The surface that this antibody Fv covered on its target, a RidA family protein from Burkholderiaceae, ran mainly along the exposed face of a helix, where small alanines lay among polar and charged side chains. All structures and binding effects described here were computed, and none was measured.

Target sequence: MNAFPIVRTAGNARMSKMVRAGNLLFLAGQTSSGAPDAGTIEEQATVALARIDALLQQAGSSKQRLLSVTIYLKDIALFDRMNAVWQNWVDPEHLPARCTVQATLGLPELLVEFSVTAAV

Starting Fv: VH: QVQLVQSGAEVKKPGASVKVSCKASGYTSTDNQMHWVRQAPGQGLEWMGYIFPDTGNTKYHQNFKDRVTMTRDTSISTAYMELSRLRSDDTAVYYCARATERLPGLGFFEYWGQGTTVTVSS VL: DIVMSQSPSSLSASVGDRVTITCKSSQSSSQSSLIKFFLAWYQQKPGKSPKLLIYWAHRRESGVPDRFSGSGSGTDFTLTISSLQPEDFATYYCQQSYNGVTFGQGTKLEIK

Predicted starting complex, target first:
């Protein structure tokens, strides 16, 4: 059994920004953290998805190569509004496996967080 | 302090190629995109594309896709933009630019090189 | 590409004047509320590279004087200089990065 290569892109003292294991790519959770006054779910989801695009492109991947996406919502009532942003962003011919759950997020102002895996 | 220093001016004939360099200093991370933007005399700014210095992965604007190649040498912190099959309307100042470290991946250019004048004339 | 239309193309003003430069995005109305998070303004003096002034439509970059302000939402954005100084005579560009990167055609601000 051959060990496949693991490449870690630096994040902070606690985590990598993304990890590549062979042909698989794992992103750190993406939010709108640091964005000024992104107050609505539409604003926050747009910023987070733009950050996902940038990380995928950095790794030589794309949103057409998404595998699994877990979406954490502060309030599940935001589901339809988040989905409107998602459907505008995702490639309808390359939909990932997806689940959406309610959760308390790491900062009180955050409404959404995306956990993403992709193929390289 | 962050600095982007570009190679010197170039004079080229139509059909030739030009390769502009951009050396970065003062950064603590290689994960930010390096963008290339040009400005024809008396005209506005035109985005050409970007490269990620750490992976070498690129994205080009459709107008340049067939003629531009962006590369880098991480050992000397230098990015390159090569434009082939030059035409007289490629006469412009070519800039390298990087997004802010506070807002990576959002395309706001806090740091710009000094520009490289490329003149294409027969 | 998203087209960014600036107005006016040029403007003459005196030191101490208040000036307003506008920028309009061609982005469709269904997504136009999001452009503000990808909207920037730059200043460029002759022979110099552009300098970032404003990002996210209204946030000033570090070191930018508070006489510069950005505003707007939807497709319409404004850069305001509240009291012109001699060093403010330059060309100004708006920029979007929502879908690709495009710049406005520029507004040249000249001394009257």
């Amino acid at each position: 059994m051959n060990a496949f290569p693991i490449v870690r892109t630096a994040g902070n003292a606690r985590m990598s920004k993304m990890v590549r294991a062979g042909n698989l790519l794992f992103l750190a959770g993406q939010t709108s953290s640091g964005a000024p006054d992104a107050g609505t779910i539409e604003e926050q989801a747009t910023v987070a998805l733009a950050r996902i695009d940038a990380l995928l492109q950095q790794a030589g991947s794309s949103k057409q190569r998404l595998l699994s996406v877990t979406i954490y919502l502060k309030d599940i009532a935001l589901f339809d509004r988040m989905n409107a942003v998602w459907q505008n962003w995702v490639d309808p011919e390359h939909l990932p496996a997806r689940c959406t759950v309610q959760a308390t997020l790491g900062l009180p102002e955050l409404l959404v967080e995306f956990s993403v895996t992709a193929a390289v | 302090q962050v600095q982007l220093v570009q190679s010197g001016a170039e004079v080229k004939k139509p059909g030739a190629s030009v390769k502009v360099s951009c050396k970065a200093s003062g950064y603590t991370s290689t994960d930010n995109q390096m963008h290339w933007v040009r400005q024809a005399p008396g005209q506005g700014l035109e985005w050409m594309g970007y490269i990620f210095p750490d992976t070498g992965n690129t994205k080009y604007h459709q107008n340049f896709k067939d003629r531009v190649t962006m590369t880098r040498d991480t050992s000397i912190s230098t990015a390159y933009m090569e434009l082939s099959r030059l035409r007289s309307d490629d006469t412009a100042v070519y800039y390298c630019a990087r997004a802010t470290e506070r807002l990576p991946g959002l395309g706001f250019f806090e740091y710009w090189g000094q520009g490289t004048t490329v003149t294409v004339s027969s | 590409d998203i087209v960014m239309s600036q107005s006016p193309s040029s403007l003459s003003a005196s030191v101490g004047d208040r000036v307003t430069i506008t920028c309009k995005s061609s982005q469709s109305s269904s997504q136009s509320s999001l452009i503000k998070f990808f909207l920037a303004w730059y200043q460029q003096k002759p022979g110099k590279s552009p300098k970032l002034l404003i990002y996210w439509a209204h946030r000033r970059e570090s070191g930018v004087p508070d006489r510069f302000s950005g505003s707007g939402s939807g497709t319409d954005f404004t850069l305001t200089i509240s009291s012109l100084q001699p060093e403010d005579f330059a060309t100004y560009y708006c920029q979007q990065s929502y879908n690709g990167v495009t710049f406005g055609q520029g507004t040249k601000l000249e001394i009257k």

Residues are numbered sequentially along each chain, not by an antibody convention. At the outset, heavy Phe52 lay against target Ala54, Gln57 and Gln58, while heavy Asp54, Thr55 and Asn57 hydrogen-bonded to Gln58 and heavy Asp31 formed a salt bridge with target Lys17. Heavy Leu106 and light Phe37 and Phe38 together covered target Glu43, Thr46 and Ala50. Each mutant was made from, and compared with, the best design so far, called the template.

## Heavy N57R and light W56A

When heavy N57R and light W56A were introduced into the template, predicted binding was greatly weakened. Heavy Asn57 had hydrogen-bonded to the backbone of target Gln58, and light Trp56 had grazed target Ala35 and Pro36. The mutant could not be placed reliably on the target, so its contacts were unknown and neither mutation could be blamed individually.

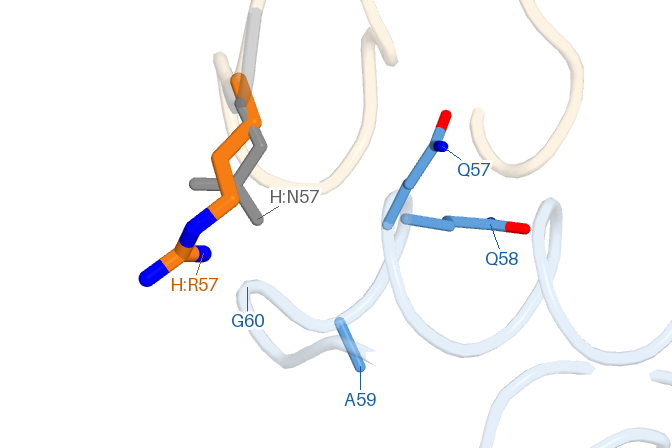
Heavy N57R is shown near target Gln57, Gln58, Ala59 and Gly60, with the old side chain gray, the new one orange and the target residues blue. Here and below, any dashes link polar atoms that lie close in one sampled model; a bond that most other predictions lack is treated as absent in the text.

## Light F37N

With light F37N, the modelled complex was far weaker. The CDR-L1 phenylalanine had rested against target Glu43, and no trustworthy binding orientation emerged with asparagine. An aromatic ring can cover the methylene groups of a glutamate, which a short, polar amide probably could not do. The template was kept.

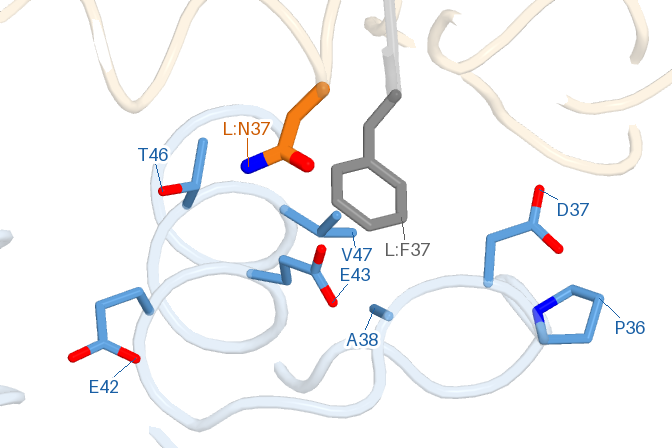
Light F37N is shown with target residues including Glu42, Glu43, Thr46 and Val47.

## Light L34F

The predicted affinity of the light L34F mutant came out ahead of the template's. Leucine at this CDR-L1 position had only brushed target Thr46, whereas phenylalanine settled against target Val85 and Asn88 on a second helix. Light Tyr98 also gained a hydrogen bond to that asparagine. The larger ring appeared to extend the interface, and this mutant became the template.

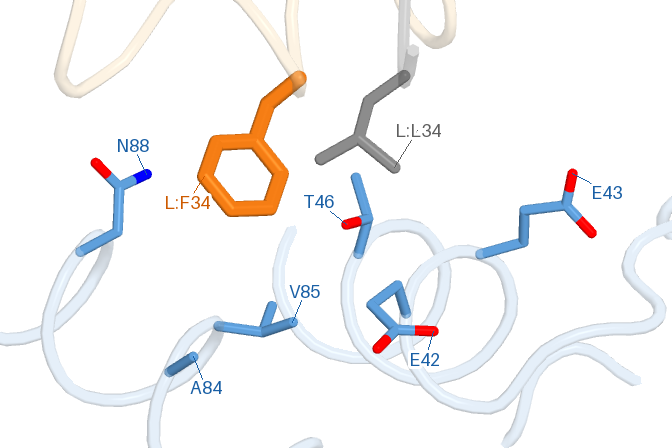
Light L34F is shown with target residues including Thr46, Val85 and Asn88.

## Heavy S29F and light R59K

The computed effect of heavy S29F with light R59K was a reduction in binding. Heavy position 29 made no lasting contact as either serine or phenylalanine. Light Arg59 had lain against target Asp37 and formed a salt bridge with it; lysine kept neither interaction, and the bond from light Tyr98 to target Asn88 also disappeared. Either mutation could have caused these losses, and both were discarded.

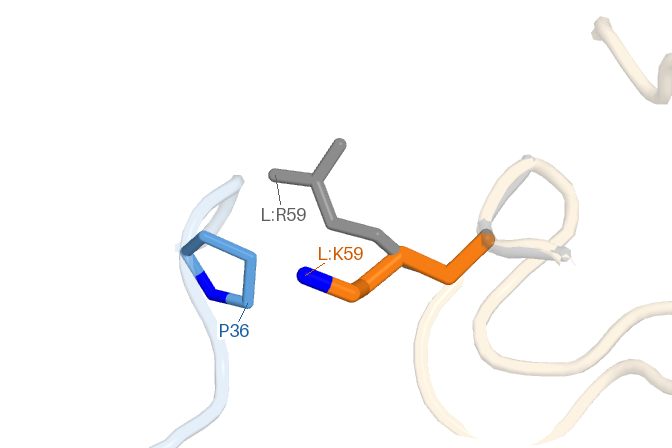
Light R59K is shown near target Pro36, with the old binder superimposed on the new pose.

## Heavy T55N and P104R

Introducing heavy T55N and P104R weakened predicted binding. Heavy Asn55 preserved the hydrogen bond to the backbone of target Gln58 but lost threonine's packing there. In CDR-H3, Pro104 had scarcely reached target Arg51; arginine bonded to target Gln58, while approaching the like charge of target Lys17. Light Phe37 gained contact with target Glu42. Lost packing or charge repulsion might have outweighed the gains, and the template stayed unchanged.

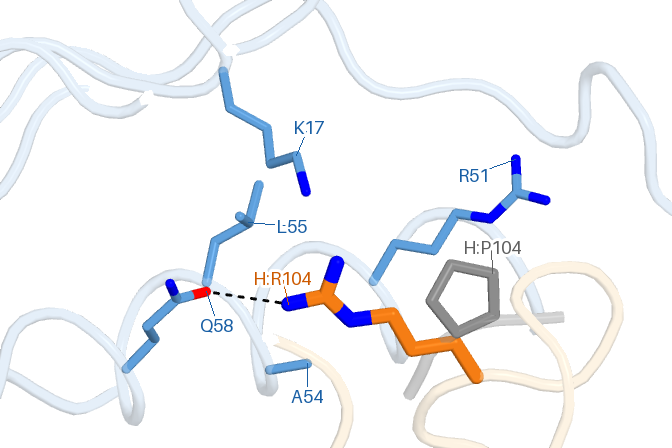
Heavy P104R is shown with target Lys17, Arg51, Ala54, Leu55 and Gln58.

## Light Q31R

When light Q31R was introduced, the complex was predicted to be weaker. Glutamine had made glancing contact with target Asn88, and arginine formed a hydrogen bond to that residue's backbone. The contacts did not explain the decline, and the mutant was set aside.

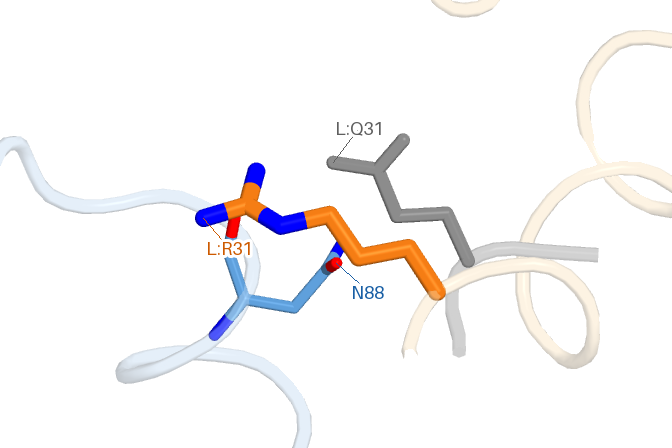
Light Q31R is shown beside target Asn88.

## Heavy P104R and light Q31R

The mutant combining heavy P104R and light Q31R surpassed the template in predicted affinity. Heavy Arg104 again traded proline's marginal contact for a hydrogen bond to target Gln58, despite nearby target Lys17, and light Arg31 now lay against target Asn88. Heavy Asp31 gained a bond to target Gln58, and light Phe37 reached target Glu42.

Since light Q31R alone had been unfavorable, heavy P104R made the difference in this pairing, plausibly by enlarging the hydrogen-bond network around target Gln58. Both mutations entered the template.

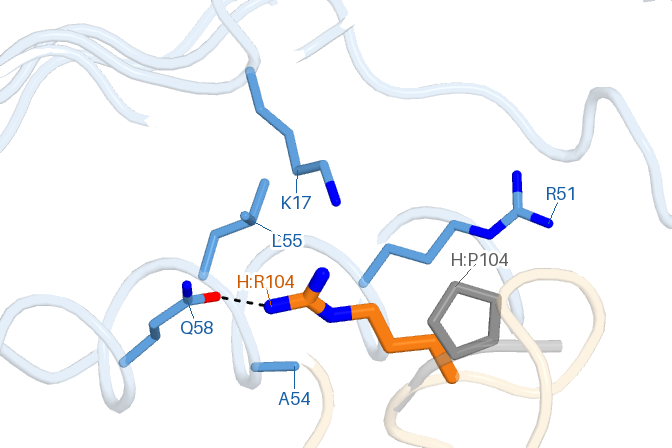
Heavy P104R is shown among target Lys17, Arg51, Ala54, Leu55 and Gln58.

## Heavy Q33Y and T100S

The effect of heavy Q33Y with T100S was a large reduction in modelled binding. Neither original residue had steadily touched the target, nor did the new serine, but the tyrosine met target Gln57. Further packing appeared at target Ala35, Asp37 and Ala54. Meanwhile, heavy Asp31 and Thr55 lost their hydrogen bonds to target Gln58, and heavy Tyr50 lost its bond to target Gln57. The added packing apparently could not repay the disruption of this polar network, and the pair was dropped.

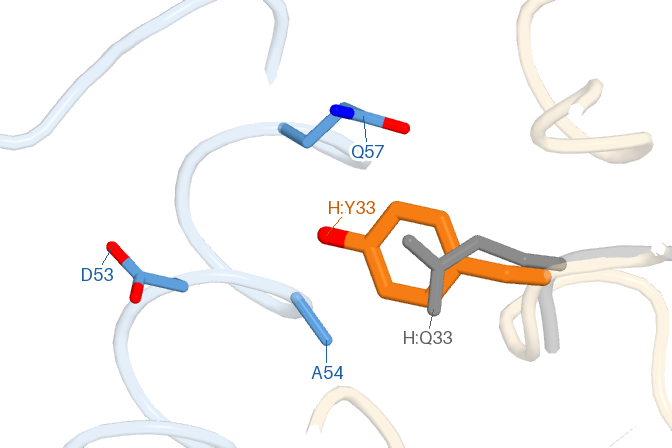
Heavy Q33Y is shown with target Asp53, Ala54 and Gln57, with the old binder superimposed on the new pose.

## Heavy S29Q and light R31Q

With heavy S29Q and the reversion light R31Q, predicted affinity came out about even with the template's. Heavy position 29 skimmed target Lys17 as either residue. Light Gln31 retained only slight contact with target Asn88, and heavy Tyr50 lost its bond to target Gln57. Unless the mutations offset each other, neither that bond nor light Arg31 contributed much. The template was retained.

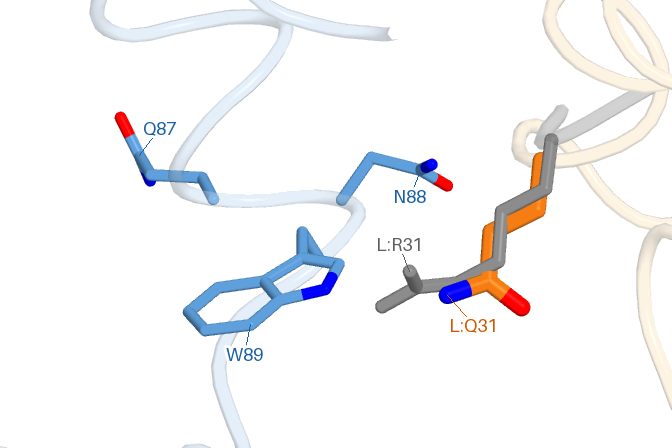
Light R31Q is shown with target Gln87, Asn88 and Trp89.

## Heavy D54G and light Y98L

When heavy D54G and light Y98L were placed in the template, computed binding was weakened. Heavy Asp54 had both packed against and hydrogen-bonded to target Gln58, as light Tyr98 had with target Asn88, and neither replacement held a contact. Interactions with target Asp37 and Glu42 were also lost, while light Phe38 replaced heavy Leu106 against target Ala50. Either missing side chain could have been responsible, and neither mutation was kept.

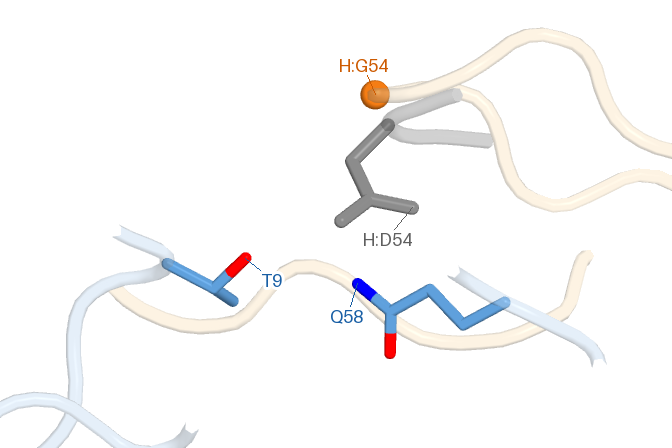
Heavy D54G is shown with target Thr9 and Gln58.

## Heavy Q33Y

With heavy Q33Y alone, the predicted complex was far weaker. This time the tyrosine, like the glutamine before it, made no stable contact, yet heavy Asp31 lost its bond to target Gln58 and light Phe37 left target Thr46. Both mutants carrying this tyrosine had thus fared badly and were rejected, suggesting that its bulk disturbed the arrangement of the binding loops.

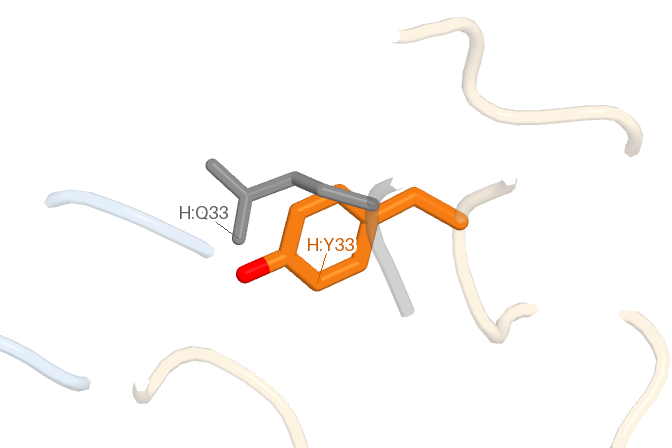
Heavy Q33Y is shown with no target residue near enough to be drawn.

## Heavy G105P

The expected affinity of the heavy G105P mutant fell far behind the template's. Glycine had lightly touched target Ala50 and Ala54, and proline pressed against both and against target Arg51. However, heavy Asp31 and Arg104 lost their hydrogen bonds to target Gln58. Proline restricts the backbone and adds bulk, so it may have reshaped CDR-H3 and displaced the adjacent arginine. Glycine stayed.

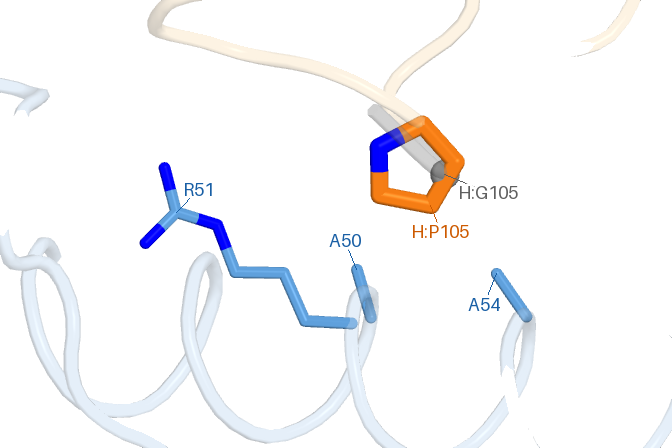
Heavy G105P is shown with target Ala50, Arg51 and Ala54.

## Heavy T55N

The predicted effect of heavy T55N alone was a reduction in binding. Asparagine again kept the backbone hydrogen bond to target Gln58 without threonine's packing, and heavy Asp54 also ceased to pack there. Threonine's branched, methyl-bearing side chain probably supplied a fit that the amide lacked, and it was retained. The same deficit may have explained the earlier setback when this mutation accompanied heavy P104R.

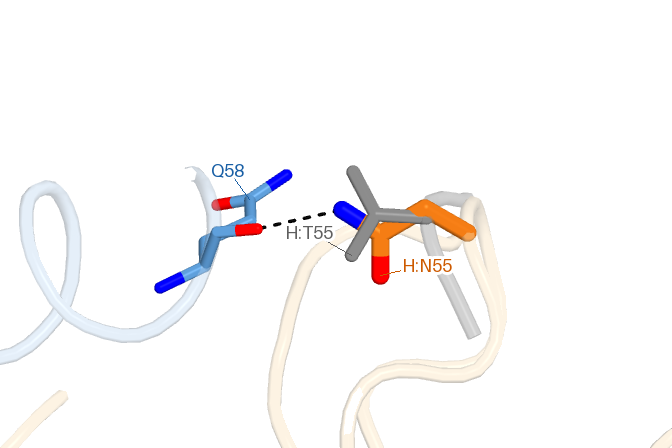
Heavy T55N is shown beside target Gln58.

## Light R59K

Introducing light R59K alone left predicted binding essentially unchanged. Arginine had formed salt bridges with target Asp37 and Glu43 and a hydrogen bond to the Asp37 backbone; lysine kept only the packing against Asp37. The bond from heavy Asp31 to target Gln58 and the contact of light Phe37 with target Glu42 also lapsed. Surface salt bridges often yield little because water competes for the charges, which may have applied here. The template stood, and suspicion for the earlier paired loss shifted toward heavy S29F, although the background had differed.

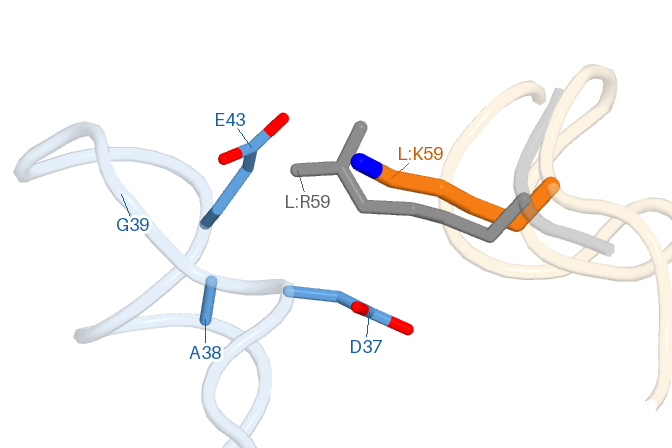
Light R59K is shown with target Asp37, Ala38, Gly39 and Glu43.

## Light R59K and Y98L

When light R59K and Y98L were introduced together, the modelled complex was about as tight as with the template, which was kept. Lysine lay against target Asp37 and bonded to its backbone, without salt bridges. Leucine gave up tyrosine's hydrogen bond and most of its contact with target Asn88. This tolerance implicated heavy D54G as the likelier cause of the earlier decline alongside light Y98L.

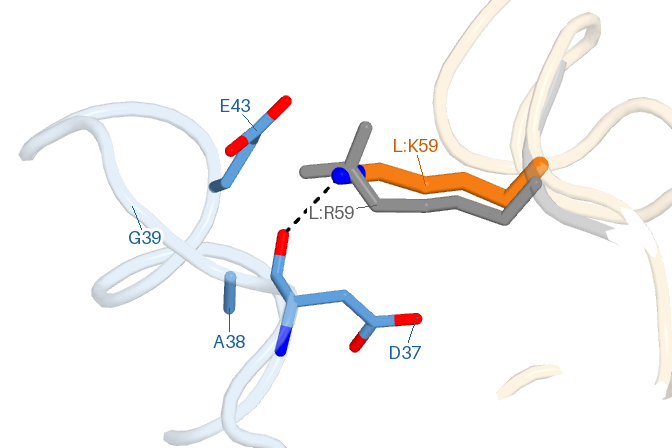
Light R59K is shown near target Asp37, Ala38, Gly39 and Glu43.

## The resulting design

The best design carried light L34F, light Q31R and heavy P104R. It was predicted to bind far better than the starting Fv, and its interface was modelled with moderate confidence.

Final Fv: VH: QVQLVQSGAEVKKPGASVKVSCKASGYTSTDNQMHWVRQAPGQGLEWMGYIFPDTGNTKYHQNFKDRVTMTRDTSISTAYMELSRLRSDDTAVYYCARATERLRGLGFFEYWGQGTTVTVSS VL: DIVMSQSPSSLSASVGDRVTITCKSSQSSSRSSFIKFFLAWYQQKPGKSPKLLIYWAHRRESGVPDRFSGSGSGTDFTLTISSLQPEDFATYYCQQSYNGVTFGQGTKLEIK

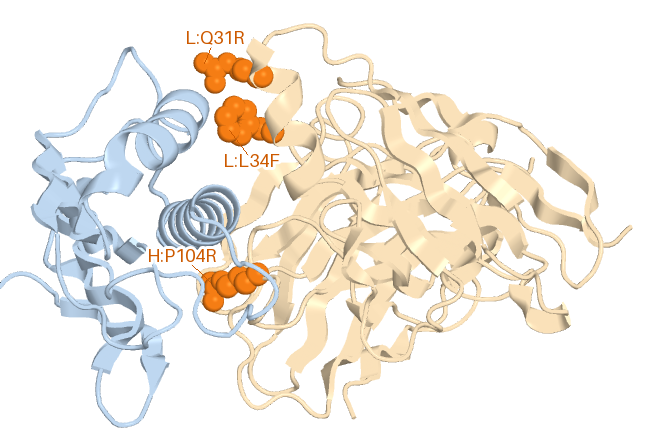
The whole final complex is shown with the target pale blue, the binder pale orange and the side chains that differ from the start as orange spheres.

## What the target favored

The predictions favored a close-fitting polar network around target Gln58. This meant threonine at heavy 55, for packing as well as hydrogen bonding, a long donor such as arginine at heavy 104, and probably aspartate at heavy 54. Heavy Asp31, Phe52 and Asn57 completed the site, though their separate contributions were untested. In the light chain, the predictions favored aromatic rings at position 37, over target Glu42, Glu43 and Thr46, and at position 34, against target Val85 and Asn88. The salt bridges of light Arg59 and the contacts of light Arg31 and Tyr98 appeared more dispensable.

The models argued against a small polar residue at light 37, tyrosine at heavy 33, proline in place of heavy Gly105, and the pairing of heavy N57R with light W56A. Added packing was predicted to help where it extended the interface to the second helix, but not where it came at the expense of the network around target Gln58.